User: This site on a PilT protein domain protein from Cyanophyceae mixes greasy helical side chains with acids, amides and a polar loop. How can a nanobody cover the hydrophobic part while satisfying the polar groups beside it?

Target: MSSCFVLDASAILALLNNESGADRVQFVLEEATCFMSVVNWSEVARKLVSKGQAVKPVAESLQAVGLEFKSFDYSLAVATAQIEAPPLSLGDRACLSLAAKLGAIALSADQIWLTFNTGMTVELIR

Starting nanobody: QLQLVETGGGLVKPGGSLRLSCVVSGFSVRSGMMAWVRQAPGKELEWVSSIRAIVDLTYYEDSVKGRFTISTDNAKNTLYLQMSSLKPEDTAVYYCARLDPDTNLPLYWGQGTQVTVSS

Model: Comparing variants helps, though the structures and the binding verdicts drawn from them are all computed, not measured. Each step is judged against the reference, the best design so far, and its mutations carry forward only if it ranks higher. Numbering is sequential along each chain and follows no antibody scheme.

User: The first step is T103G/P106V in CDR3, where neither Thr103 nor Pro106 steadily touches the target. Which way does affinity shift?

Model: Downward; affinity is predicted to drop. The variant has no reliable placement on the target, and lost contacts don't explain why. Adding glycine and removing proline may loosen the loop.

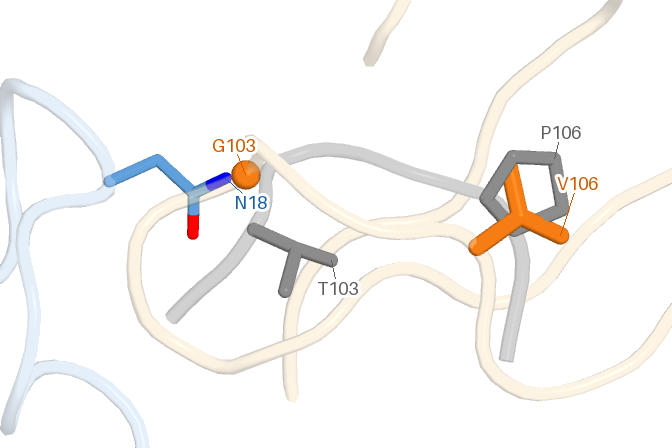
T103G/P106V laid onto the reference pose near target Asn18, with old side chains gray, new ones orange and target residues blue. Throughout, dashed lines are the polar contacts of just the one model drawn; the description keeps to bonds found in a majority of the models.

User: Binder Arg52, in CDR2, lies against target Leu15, hydrogen-bonds to its backbone and to Asn18 and Gln26, and forms a salt bridge with Asp23. In CDR3, Asp102 hydrogen-bonds to target Ser20. Is R52Y/D102S favourable or unfavourable?

Model: Unfavourable, by prediction, with no dependable binding geometry. A rigid ring may fit poorly where arginine can bend, though either mutation could be responsible.

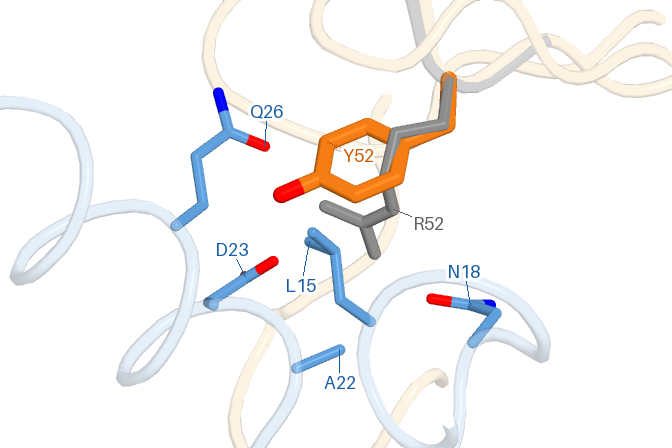
R52Y laid onto the reference pose among target Leu15, Asn18, Asp23 and Gln26.

User: In CDR2, Asp56 grazes target Ser61, and Tyr59 hydrogen-bonds to the backbone of target Leu16. Should D56N/Y59T go into affinity maturation?

Model: It is optional; predicted binding is about the same, so the reference stays. Neither new residue holds a steady contact, and binder Ile54 loses its packing against target Glu30. The tyrosine's hydrogen bond appears dispensable.

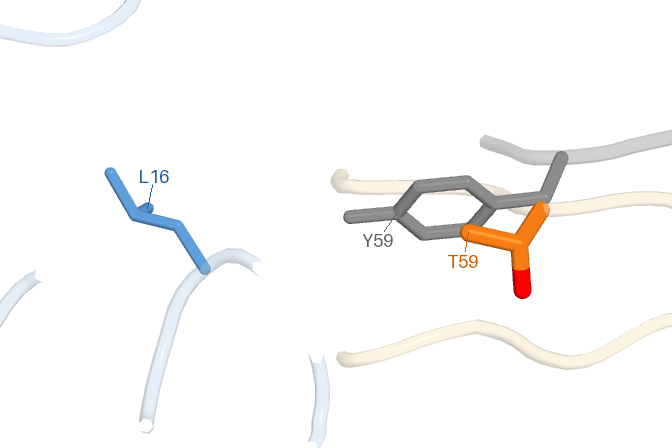
Y59T beside target Leu16.

User: Binder Leu57 rests against target Leu16, and binder Pro101 against target Asp23. Does L57V/P101T retain, exceed or fall short of the reference's binding?

Model: It is predicted to fall short, and its contacts are too uncertain to read. Valine may not reach as far as leucine, while threonine gives up proline's restraint on the CDR3 backbone.

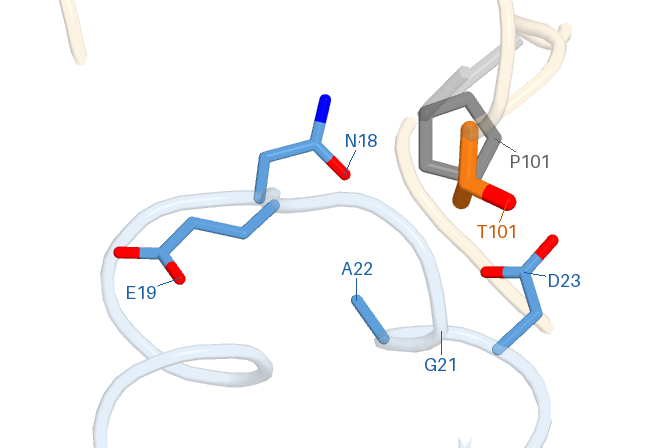
P101T with target Asn18, Glu19 and Asp23.

User: Ser31 in CDR1 only brushes target Asp23 and Gln26, while binder Tyr59 bonds to the target's Leu16 backbone. Would you expect S31K/Y59I to destabilise the complex?

Model: No, modelled stability stays about the same, and the reference stands. Binder Lys31 gains a salt bridge to target Glu30, but binder Ile59 has no steady contact, and binder Arg52 loses its bridge to target Asp23. The gains and losses may cancel.

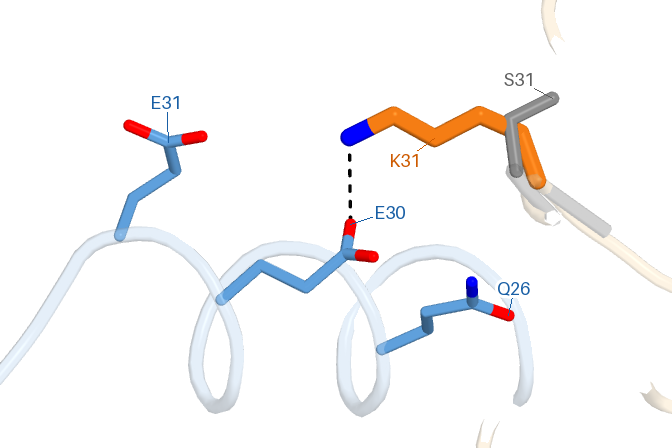
S31K near target Gln26, Glu30 and Glu31.

User: D56Q/P101K replaces binder Asp56, which skims target Ser61, and the proline against target Asp23. In which direction does affinity move?

Model: Downward, in the prediction, and no clear docking emerges. Lysine might seem suited to this acidic patch, but its charge may not make up for proline's shape. The glutamine could also contribute.

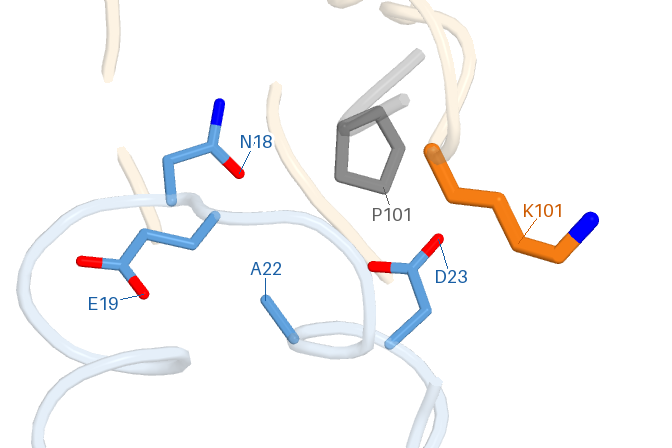
P101K near target Asn18, Glu19, Ala22 and Asp23.

User: R52N/L57V shortens both binder Arg52, which reaches target Leu15, Asn18, Asp23 and Gln26, and binder Leu57, which meets target Leu16. Is that favourable?

Model: It is computed to be unfavourable, leaving the nanobody's position unresolved. Shortening both CDR2 side chains may leave the target's neighbouring leucines poorly covered.

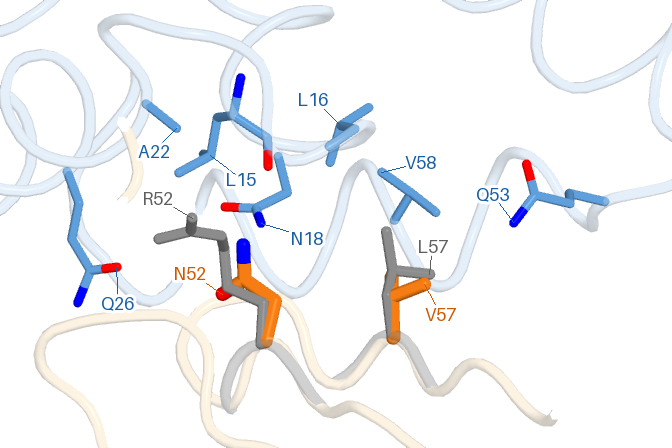
R52N/L57V laid onto the reference pose, with target Leu15, Leu16, Asn18 and Gln26.

User: Arg30 in CDR1 hydrogen-bonds through its backbone to target Gln26, also a partner in binder Arg52's polar network. Does R30L/R52Q belong in a maturation round?

Model: No; it is expected to undermine binding, and it yields no trustworthy complex. Leucine could in principle keep a backbone bond, so the cost may lie in glutamine's fit or in removing positive charge near an acidic helix.

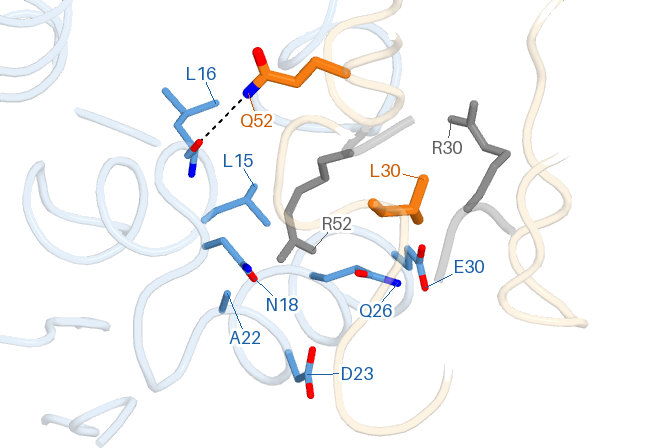
R30L/R52Q with target Leu15, Asp23, Gln26 and Glu30.

User: In CDR3, Arg98 forms a salt bridge with target Asp23, and Pro101 leans on that same residue. How does R98E/P101E compare with the reference?

Model: Its predicted binding falls short, with no settled arrangement to inspect. Repulsion is a plausible cause, since both glutamates would sit near the target's aspartate.

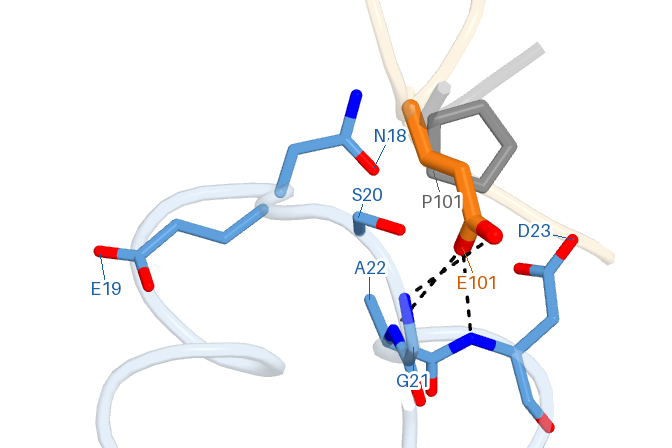
P101E beside target Glu19, Ser20 and Asp23.

User: Binder Ile54 contacts target Gln26, Glu30 and Val65. Binder Val55 sits against target Ser61 and Leu62, with its backbone bonded to that serine. Would I54V/V55Y destabilise the complex?

Model: Yes, destabilisation is predicted, and the new contacts cannot be assigned. Valine trims the packing at position 54, and tyrosine may be too bulky for the helix facing position 55.

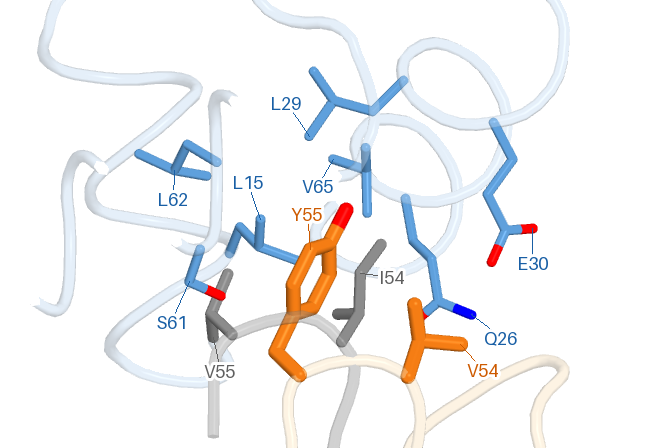
I54V/V55Y among target Gln26, Glu30, Ser61, Leu62 and Val65.

User: R52L/D56S replaces the arginine spanning target Leu15, Asn18, Asp23 and Gln26, and the aspartate lightly touching target Ser61. Where does affinity go?

Model: Downward, as modelled, without a convincing bound orientation. Leucine cannot make arginine's polar bonds, and serine presumably offers nothing in return. Their separate effects are unknown.

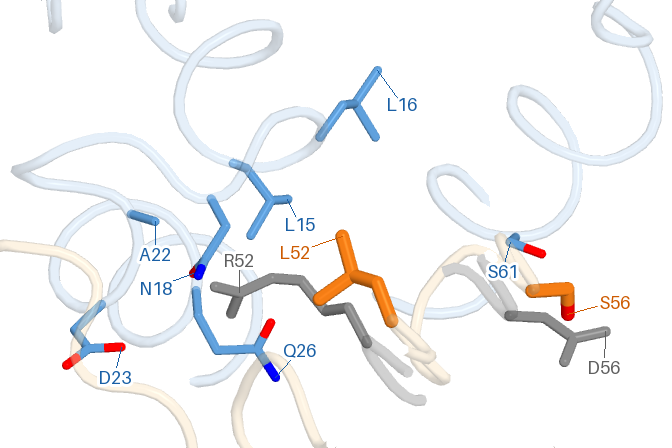
R52L/D56S with target Leu15, Asn18, Asp23, Gln26 and Ser61.

User: Binder Pro101 meets target Asp23, and binder Asp102 bonds to target Ser20. Is P101S/D102Y favourable or unfavourable for binding?

Model: Unfavourable, according to the prediction, which leaves the interface undefined. Serine may relax the turn, while tyrosine may crowd the target's loop.

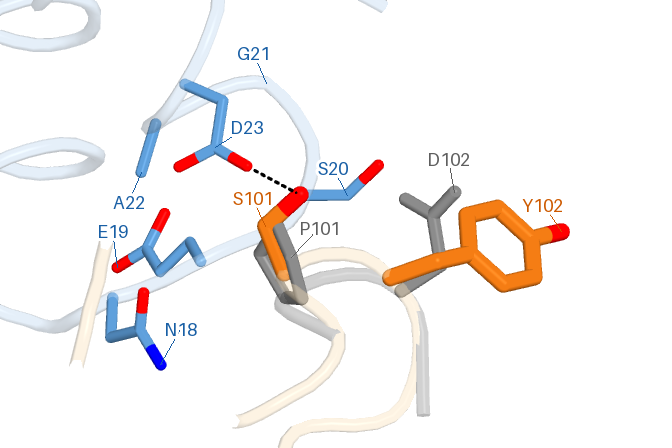
P101S/D102Y alongside target Asn18, Ser20 and Asp23.

User: R52K/P101E alters binder Arg52, with its hydrogen bonds and bridge to target Asp23, and binder Pro101, which touches the same acid. Should it enter maturation?

Model: No; it seems to weaken predicted binding, and the nanobody cannot be placed with confidence. Lysine keeps the charge but not arginine's bonding geometry, and glutamate may be repelled by target Asp23.

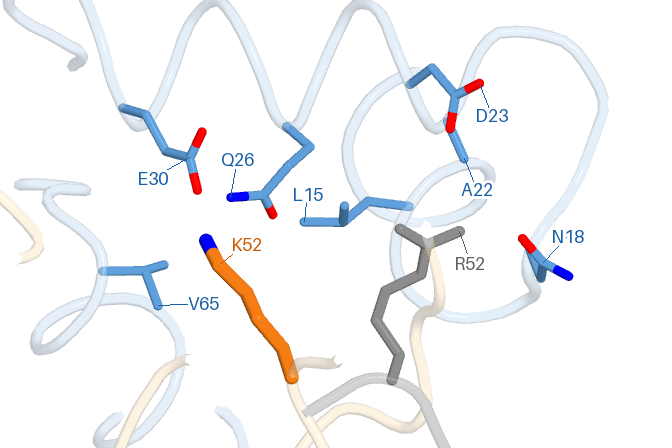
R52K among target Leu15, Asn18, Asp23 and Gln26.

User: In CDR3, Asp102 bonds to target Ser20, while Leu105 has no lasting target contact. Does D102G/L105E retain, exceed or fall short of the reference's binding?

Model: It exceeds it by a large predicted margin and becomes the reference. Binder Gly102 makes a backbone-to-backbone hydrogen bond with target Asn18, and binder Asn104 now nestles against that residue too. Binder Val55 loses its packing against target Ser61.

Lacking a side chain, glycine may let the loops approach closely, and it removes a negative charge near an acidic surface. Binder Glu105 makes no steady contact, but the mutations arrive together, so neither earns sole credit.

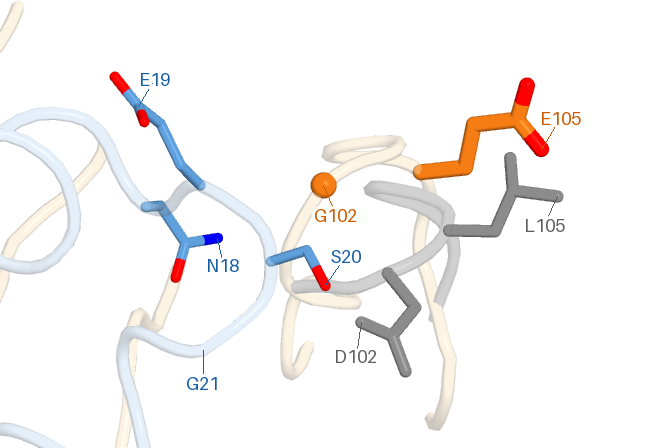
D102G/L105E with target Asn18, Glu19, Ser20 and Gly21.

User: Binder Ile54 lies across target Gln26, Glu30 and Val65, and binder Gly102 has that backbone bond to target Asn18. Would you expect I54Q/G102Y to destabilise the complex?

Model: Yes, and the predicted loss is large, with no credible binding mode. Tyrosine may block the close approach that glycine allows, while glutamine puts a polar group on target Val65.

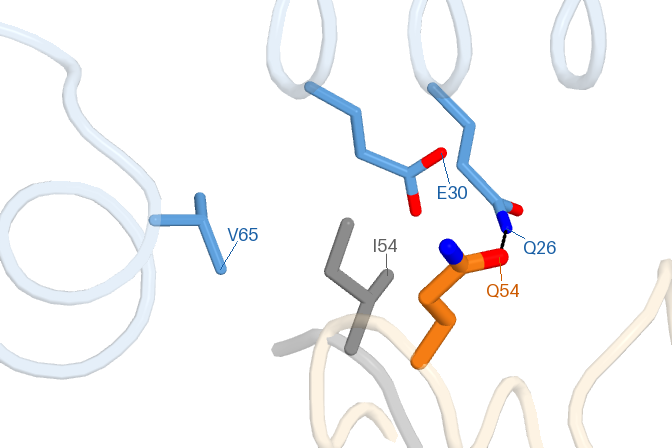
I54Q near target Gln26, Glu30 and Val65.

User: S31N/I54H changes binder Ser31, in glancing contact with target Asp23 and Gln26, and the same isoleucine over target Gln26, Glu30 and Val65. Which way does affinity shift?

Model: Downward; a drop is expected. Binder Asn31 just grazes target Gln26, and binder His54 keeps the isoleucine's partners, so the contacts don't readily explain it. A flat, more polar ring may simply fit less well.

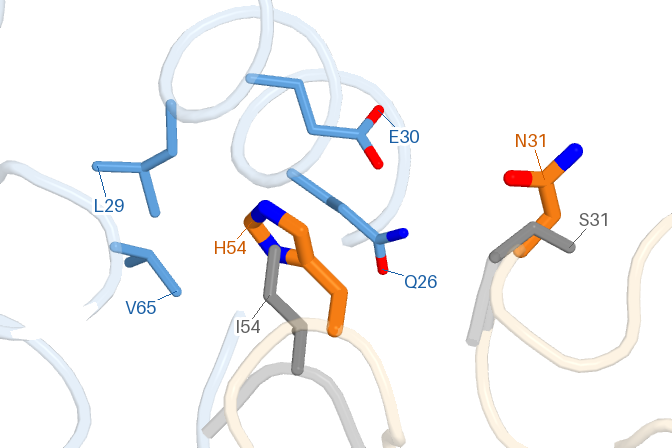
S31N/I54H with target Gln26, Leu29, Glu30 and Val65.

User: Binder Arg52 still engages target Leu15, Asn18, Asp23 and Gln26, and binder Val55 bonds through its backbone to target Ser61. Is R52L/V55I favourable or unfavourable?

Model: Favourable in the prediction, making it the new reference. Binder Leu52 keeps the packing against target Leu15 and gives up the polar bonds. Binder Ile55 keeps the backbone bond and presses against target Ser61, Leu62 and Val65, while the backbone of binder Gly32 gains a hydrogen bond to target Gln26.

Broader hydrophobic contact plausibly offsets the lost polar network. R52L ranks worse alongside D56S in the starting design, so its value may depend on the surrounding residues.

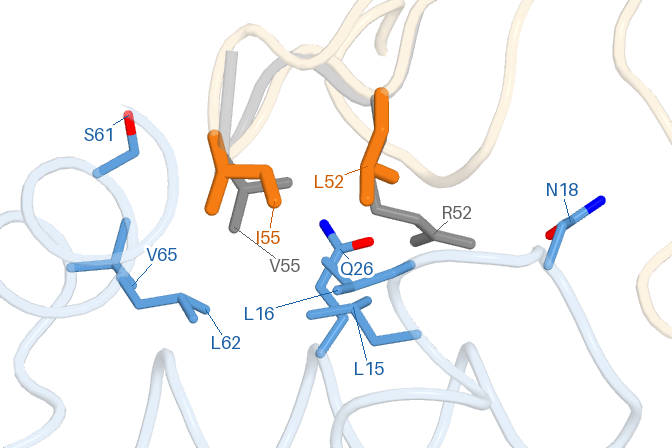
R52L/V55I among target Leu15, Gln26, Ser61, Leu62 and Val65.

User: Which design ranks best overall, and what does this target want?

Model: The best carries R52L/V55I/D102G/L105E. Its predicted binding is far better than the starting design's, although the modelled interface is only moderately confident.

Final nanobody: QLQLVETGGGLVKPGGSLRLSCVVSGFSVRSGMMAWVRQAPGKELEWVSSILAIIDLTYYEDSVKGRFTISTDNAKNTLYLQMSSLKPEDTAVYYCARLDPGTNEPLYWGQGTQVTVSS

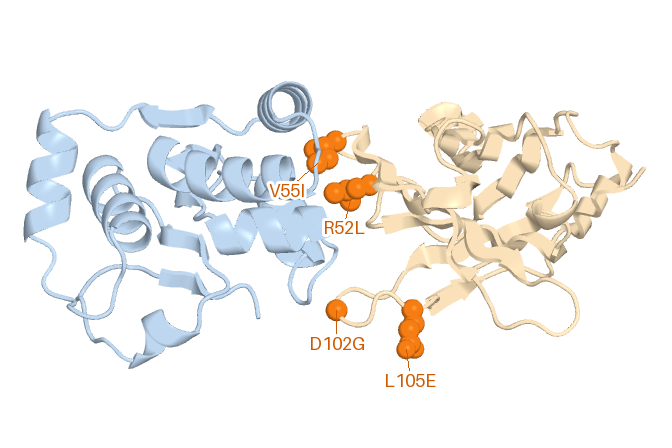
The whole final complex, with the target pale blue, the binder pale orange and side chains that differ from the start as orange spheres.

The predictions favour aliphatic CDR2 side chains against the target's helices: binder Leu52 on target Leu15, Leu57 on target Leu16, Ile54 across target Gln26, Glu30 and Val65, and Ile55 against target Ser61, Leu62 and Val65.

Around that patch, they favour polar bonds, often from the backbone. The main chain of binder Arg30 and Gly32 meets target Gln26, a small Gly102 and the amide-bearing Asn104 in CDR3 engage target Asn18, and binder Arg98 supplies a positive partner for target Asp23. Binder Tyr59 appears replaceable.

They disfavour variants with tyrosine at binder positions 52, 55 or 102, polar replacements for Ile54, a shorter residue at 57, acids facing target Asp23, or CDR3 prolines removed. Each warning comes from paired mutations, so it applies most firmly to those combinations.